The binder covers a surface of the phenylacetic acid degradation protein from Betaproteobacteria where a largely hydrophobic helix lies beside the edge of a β-sheet. A 93-residue minibinder, it pairs its first strand with that edge and rests its first helix against the target's helix.

Target sequence: MVLALPYSDRVTQQQGGFHGGAMGALADIAGGYAGLTVAPEGMEVTTAEYKINFLASFSSGELQATGQVVRTGKRLIVTTAEVRHVAPDGTVSDCALMQQTLVPVPRAYA

Starting binder sequence: SSDDDDELLIILREEKDENGQRLTKVKITYYEEHKRALRLMGRRLLRFLASFISQGSSVEVEIVDGDDNIIKSFKGNSPEDIEKLKEFFESLQ

Modelled complex:
């Protein structure tokens, strides 16, 4: 996979598409959080690679982001993150799906 | 984690206030046993929130536990306001 974006500067929303940028950021945060819950003590994580699918967009309503650990290894942590839209009537639609490969790294002052 | 109680849940809602000004509401559910993860994600969360302020939105944040009890409530519309929330994330040990 070609690494297209660093996690911190991944998406520029020059078309004013608020939800597109927000969906990517939410997925990254949720997945990174999930990886940190299983990272070894004294470690942080950095993203080695990711894939995101934008499945739908919505101009209103509520977005919900969750992350899950798919695999915990000594060298790699694999996570997924989902962003879903919840309409006022409770209807849930998939908005984005991200898979991340995270690498545990030492903190400077562990 | 296989338990829903162990997941970070972020809920984002965009609204407009009475004056037509954009208001971004964010609710974050986290669990005490994973407060280290929330602390370490704090910088990304702050930058995410600051992006709405830079686009002219006010931001309201509620950080809740698994029983939906409010742990921290924050409202802001300027970079100075976001700095106050930074102290909360840094206080998580």
């Amino acid at each position: 996979m070609v690494l297209a974006l660093p996690y911190s500067d991944r998406v520029t929303q020059q078309q004013g598409g608020f939800h597109g940028g927000a969906m990517g950021a939410l997925a990254d945060i949720a997945g990174g959080y999930a990886g940190l819950t299983v990272a070894p003590e004294g470690m942080e994580v950095t993203t080695a690679e990711y894939k995101i699918n934008f499945l739908a967009s919505f101009s209103s309503g509520e977005l919900q982001a969750t992350g899950q650990v798919v695999r915990t290894g000594k060298r790699l942590i694999v996570t997924t993150a989902e962003v879903r839209h919840v309409a006022p009537d409770g209807t849930v639609s998939d908005c984005a799906l991200m898979q991340q490969t995270l690498v545990p790294v030492p903190r400077a002052y562990a | 984690s296989s338990d829903d109680d162990d997941e970070l849940l972020i809920i984002l809602r965009e609204e407009k206030d009475e004056n037509g000004q954009r208001l971004t509401k964010v609710k974050i559910t986290y669990y005490e046993e994973h407060k280290r993860a929330l602390r370490l994600m704090g910088r990304r969360l702050l930058r995410f929130l600051a992006s709405f302020i830079s686009q002219g939105s006010s931001v309201e944040v509620e950080i809740v536990d698994g029983d939906d009890n409010i742990i921290k409530s924050f409202k802001g519309n300027s970079p100075e306001d976001i700095e106050k929330l930074k102290e909360f994330f840094e206080s998580l040990q």

All structures and effects on binding described here are computational predictions, not measurements. Each candidate is made from the current lead, the best design so far, and compared with it.

The first candidate carries I11S, and predicted binding moves upward from the starting design. The isoleucine, on the binder's first strand, lies against the target's E62 and Q64. Serine gives up Q64 but hydrogen bonds to E62, which may suit this polar patch. The candidate becomes the current lead.

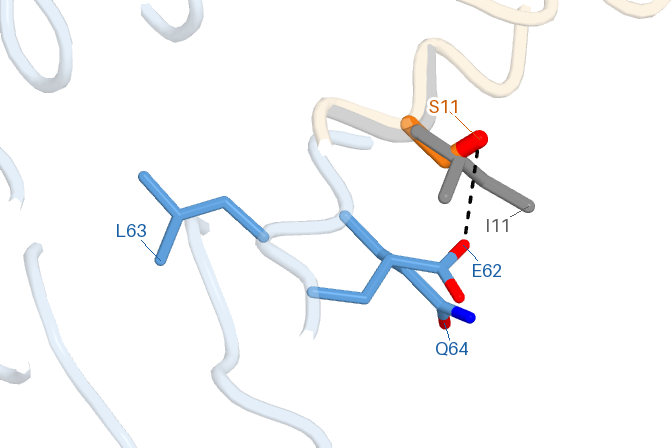
I11S beside target E62, L63 and Q64, with the old side chain gray, the new one orange and target residues blue. Only one of the repeated predictions is pictured each time, with dashes for its possible hydrogen bonds; the text counts only contacts that most of the models share.

Following L9V/L12E/R36M/A37L, predicted affinity turns out far lower. On the binder's strand, E12 keeps the backbone hydrogen bond to target L63 but loses leucine's packing against F18, L26 and L63, while V9 leaves target Q64. On the helix, M36 forfeits arginine's hydrogen bonds to the target backbone, and L37 keeps alanine's partners. A carboxylate in a hydrophobic patch is a likely culprit, though no substitution is tested alone. All are discarded.

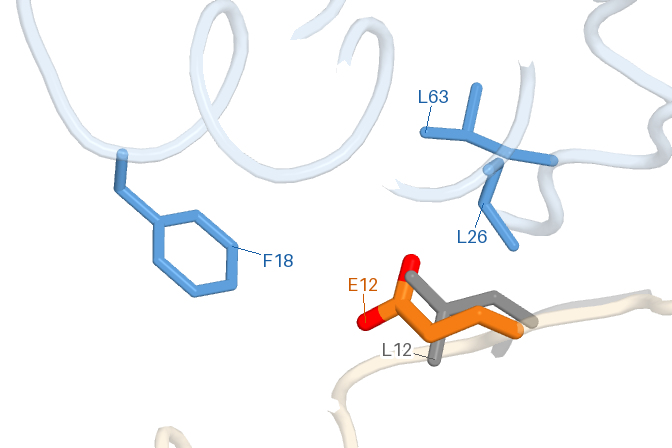
L12E with target F18, L26 and L63.

Relative to the current lead, H34K leaves the modelled association about the same. Either side chain at this binder loop position rests on target T37, so the contact does not appear to need a ring. Histidine stays.

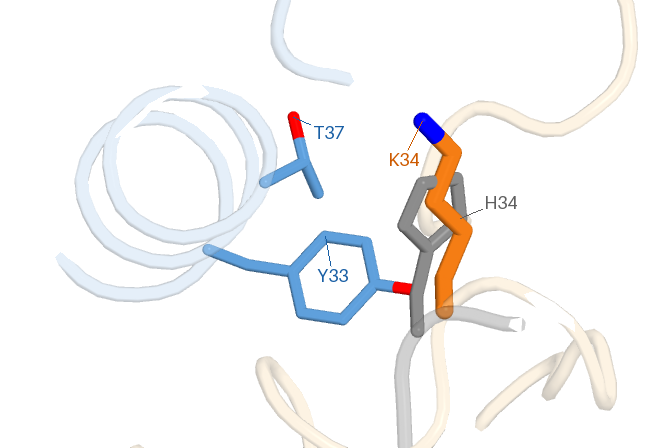
H34K near target Y33 and T37.

The D6N candidate is predicted to bind better than the current lead. Aspartate in this binder loop has no lasting partner, and asparagine only grazes target Y33, A34 and T37. Such light contact explains little, although removing a charge from the binder's very acidic N-terminus may help. D6N is carried forward.

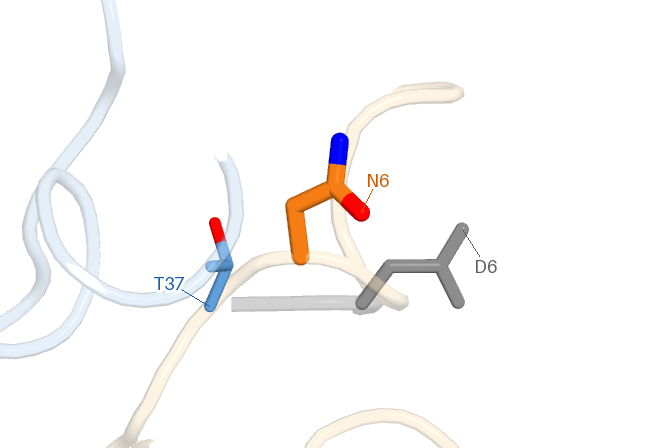
D6N near target T37, with the old binder laid onto the new pose.

After L8M, computed binding moves neither up nor down. Leucine on the binder's first strand meets target Y33, and the flexible methionine reaches I29 as well. Both seem to supply enough hydrophobic surface, and leucine is retained.

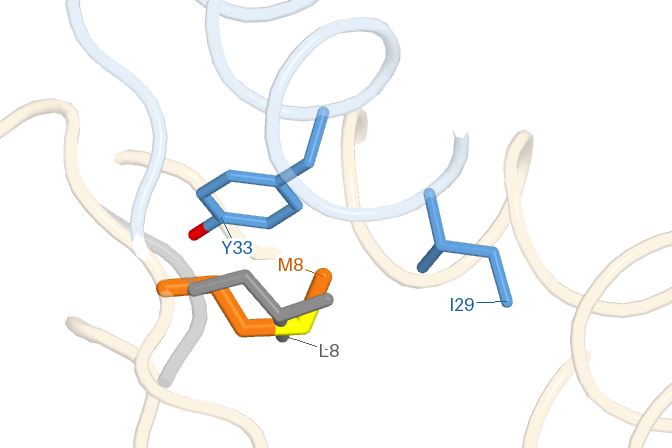
L8M with target I29 and Y33.

With F52Y, predicted affinity turns out far lower. Phenylalanine on the binder's first helix makes no steady contact with the target, and tyrosine merely brushes target A22. The added hydroxyl may be hard to accommodate among its present neighbours, but the contacts do not account for so large a loss. The current lead stands.

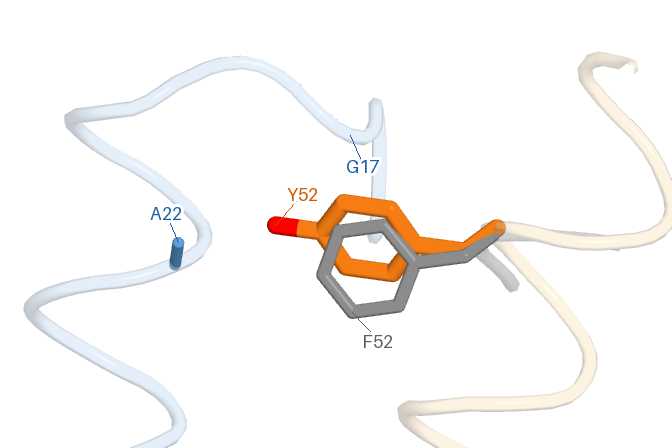
F52Y near target G17 and A22.

E7Q/Q21N/L45I/F48L strengthens the modelled association relative to the current lead. On the first strand, Q7 trades glutamate's hydrogen bond to target Q68 for glancing contact with Y33, A34 and T37. Position 21, on the second strand, remains off the interface. On the helix, I45 keeps target I29, while L48 keeps I29 but lacks phenylalanine's reach to A25 and L26. Elsewhere, binder I10, S11 and Y30 gain target A65, Q64 and Y33 respectively, as binder L12 and A37 lose packing on L63 and T37. The interface may be settling differently, but no single substitution can take the credit. All four are kept.

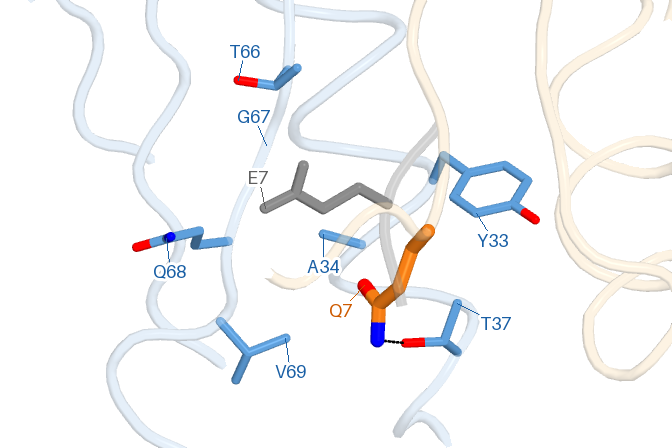
E7Q among target Y33, A34, T37 and T66 through V69.

Versus the current lead, D3L/F52Y is expected to bind better. L3, in the binder's N-terminal loop, lightly touches target T66, where aspartate had no steady partner. Position 52 skims target A22 with either ring. Binder Q7 gains a hydrogen bond to the backbone of target G67, while binder S11 loses its bond to E62. Tyrosine was costly earlier, so perhaps the smaller L48, a helical turn away, now makes room for it, or perhaps D3L outweighs its cost. Both substitutions join the current lead.

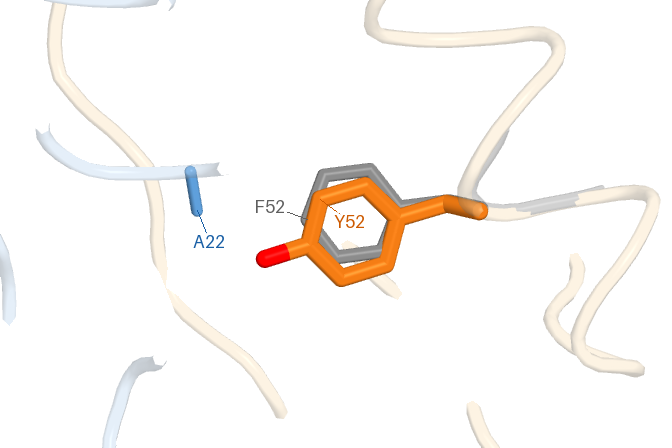
F52Y beside target A22.

Per the model, binding after H34V/L40R moves sharply downward. V34 preserves the binder loop's contact with target T37. On the helix, however, leucine's packing against target L36 and E44 gives way to an arginine close to target R107, and binder R36 loses its hydrogen bond to the M43 backbone. Lost packing and charge repulsion at position 40 are the likelier causes, and the pair is dropped.

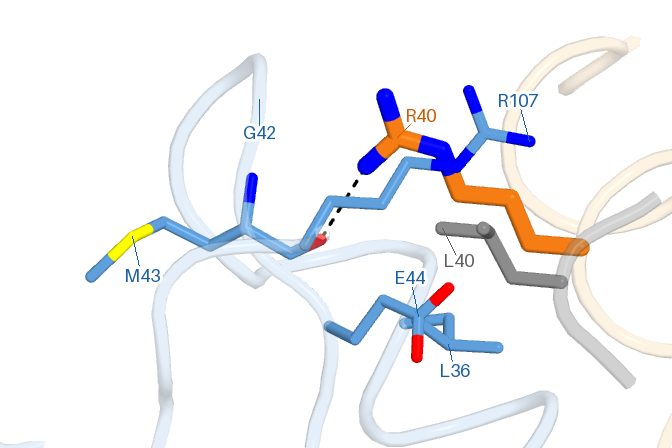
L40R with target L36, M43, E44 and R107.

Predicted affinity following R36F is essentially unchanged. Arginine on the binder's helix hydrogen bonds to the backbone of target M43 but sits near the like charge of R107, whereas phenylalanine leans against R107. The lost bond may be offset by new packing and less repulsion. Arginine remains.

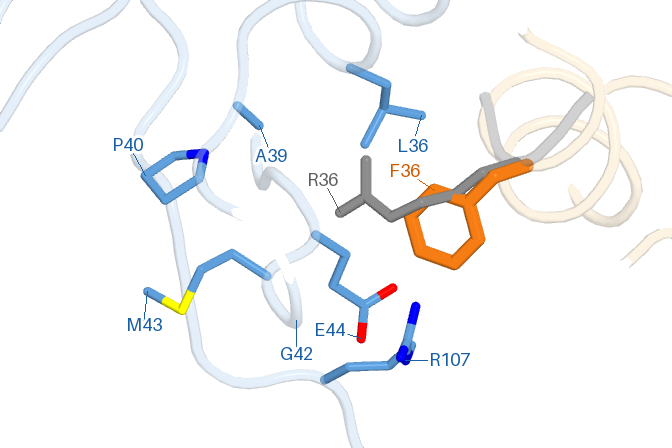
R36F with target L36, P40, M43 and R107.

M41A does not appreciably alter the modelled association. Methionine on the binder's helix spans target I29, G32, Y33 and L36, while alanine scarcely reaches the last two. Neighbours may compensate, since binder A37 and R44 gain packing on target T37 and D28, and binder R43 forms a salt bridge with target E44. The current lead keeps methionine.

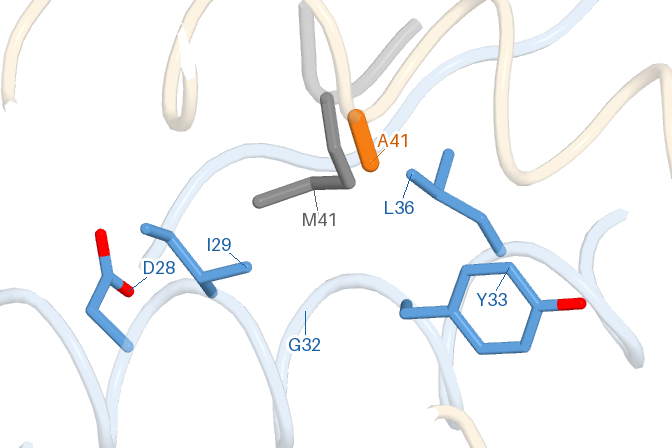
M41A facing target I29, G32, Y33 and L36.

The S11A candidate is predicted to bind about as well as the current lead. Alanine on the binder's strand keeps contact with target E62 and loses Q64. Serine's hydrogen bond to E62 is already absent in this background, which may be why its hydroxyl is dispensable. S11A is not adopted.

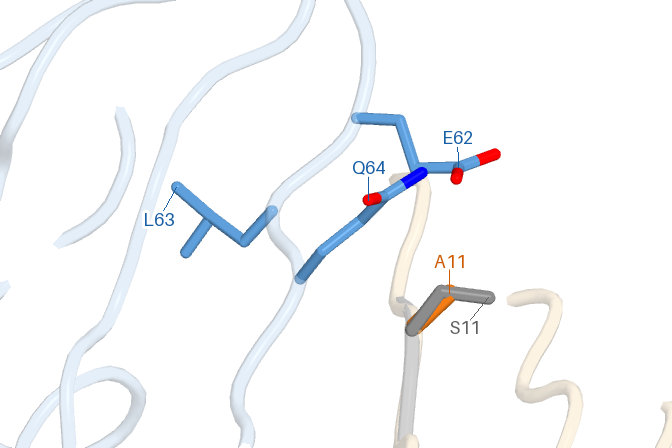
S11A beside target E62, L63 and Q64.

After Q7N/S11V/R13K/R43Y, computed binding moves downward. Along the binder's strand, N7 still bonds to the backbone of target G67, and V11 still meets E62 and Q64. K13 touches target E62 but lacks arginine's salt bridge, while helix position 43 has no steady partner either way. Binder N6 and L9 also come away from target T37 and T66. The missing ion pair is a plausible cause, though it is not isolated, and the set is discarded.

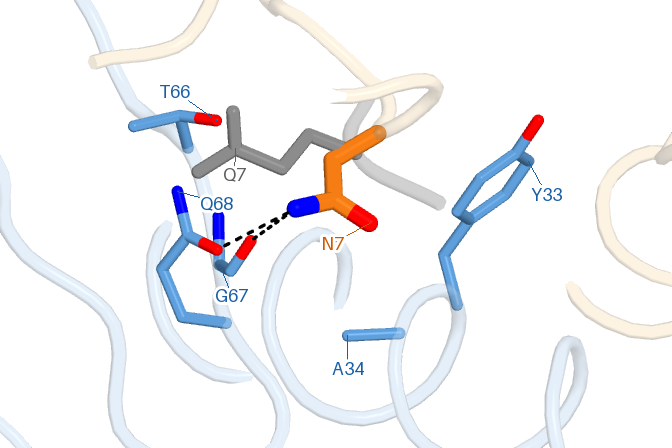
Q7N near target Y33, T66, G67 and Q68.

With N6H/L8K/R13N/R44V, predicted affinity turns out far lower. The binder shifts on the target: its loop residue H6 loses T37, and K8 on the strand meets Q64 where leucine met Y33. Binder N13 and V44 cannot form the salt bridges that the arginines made to target E62 and D28, although N13 still touches E62 and V44 finds target L3 and I29. Losing both ion pairs along with a hydrophobic contact may unseat the binder. None of these substitutions is kept.

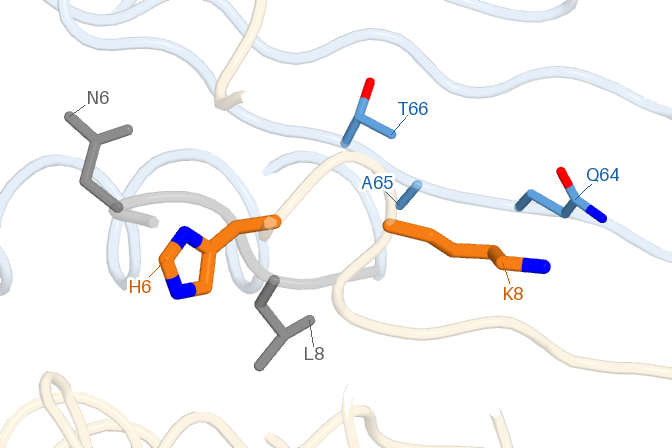
L8K and N6H with target Q64, A65 and T66, the old binder laid onto the new pose.

Relative to the current lead, M41F/I70P weakens the modelled association. On the binder's helix, phenylalanine retains target G32, Y33 and L36 and exchanges I29 for V45, while binder Y30 loses target Y33. Loop position 70 stays off the interface. The rigid ring may fit less well than methionine or alanine, or proline may strain the binder's fold. The two effects cannot be separated, and the pair is set aside.

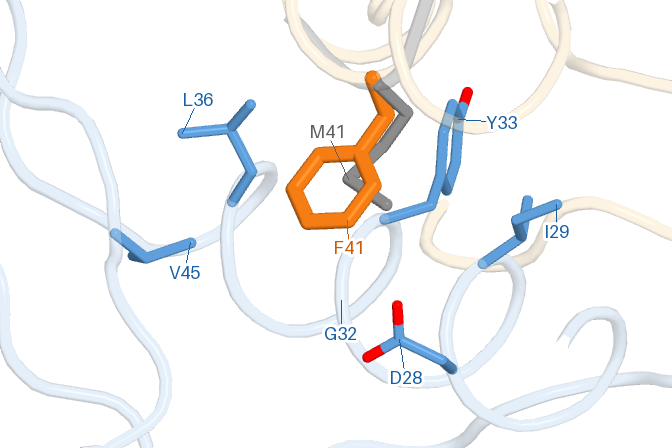
M41F among target I29, G32, Y33, L36 and V45.

The R43K candidate is expected to bind about as well as the current lead. Neither side chain at this binder helix position engages the target steadily, and the positive charge is conserved, so there is little to change. Arginine stays.

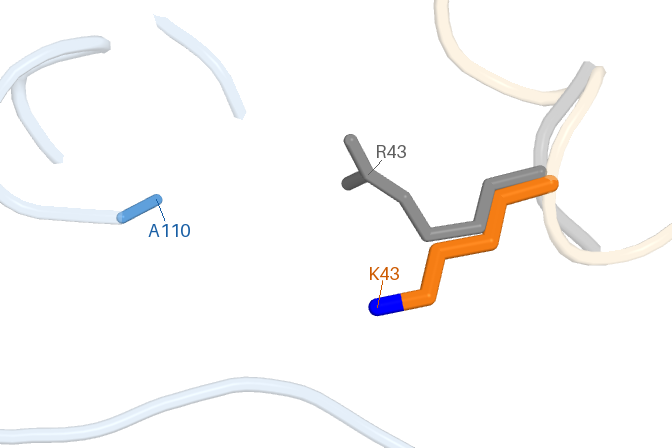
R43K with target A110.

The best design overall is the one reached with D3L/F52Y. It carries D3L/D6N/E7Q/I11S/Q21N/L45I/F48L/F52Y, has a confidently modelled interface, and is predicted to bind far better than the starting design.

Final binder sequence: SSLDDNQLLISLREEKDENGNRLTKVKITYYEEHKRALRLMGRRILRLLASYISQGSSVEVEIVDGDDNIIKSFKGNSPEDIEKLKEFFESLQ

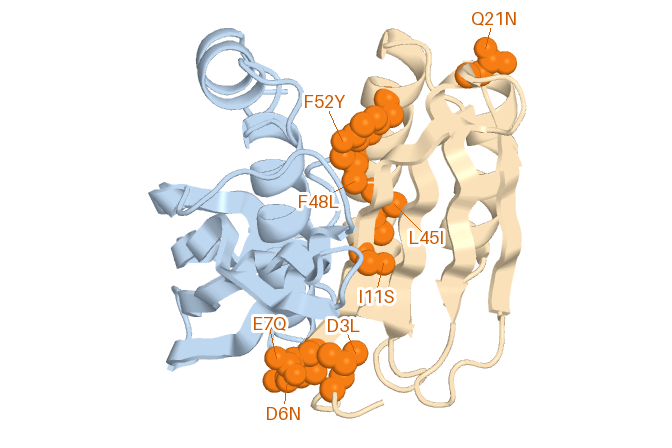
The final complex, with the target pale blue, the binder pale orange and side chains that differ from the start as orange spheres.

Against this target, the predictions favor a binder strand that pairs through positions 10 and 12 with the backbone of target A65 and L63, with hydrophobic side chains at 8, 10 and 12 covering target Y33, I29, L26 and F18. They prefer a small residue at binder position 11 and asparagine over aspartate at 6. Neutral residues at 3 and 7 also accompany gains, though only in combination with other substitutions.

On the binder's helix, the favored design sets nonpolar residues at 37, 40, 41 and 45 against target I29, Y33 and L36, with arginine 44 pairing with target D28 just as arginine 13 on the strand pairs with E62. There is latitude for lysine at 34, phenylalanine at 36 and alanine at 41, whereas tyrosine at 52 appears to depend on the rest of the sequence. On the evidence of grouped substitutions, the predictions argue against charged residues at binder positions 8 and 12, a positive charge at 40 near target R107, and giving up the salt bridges to the target's acidic residues.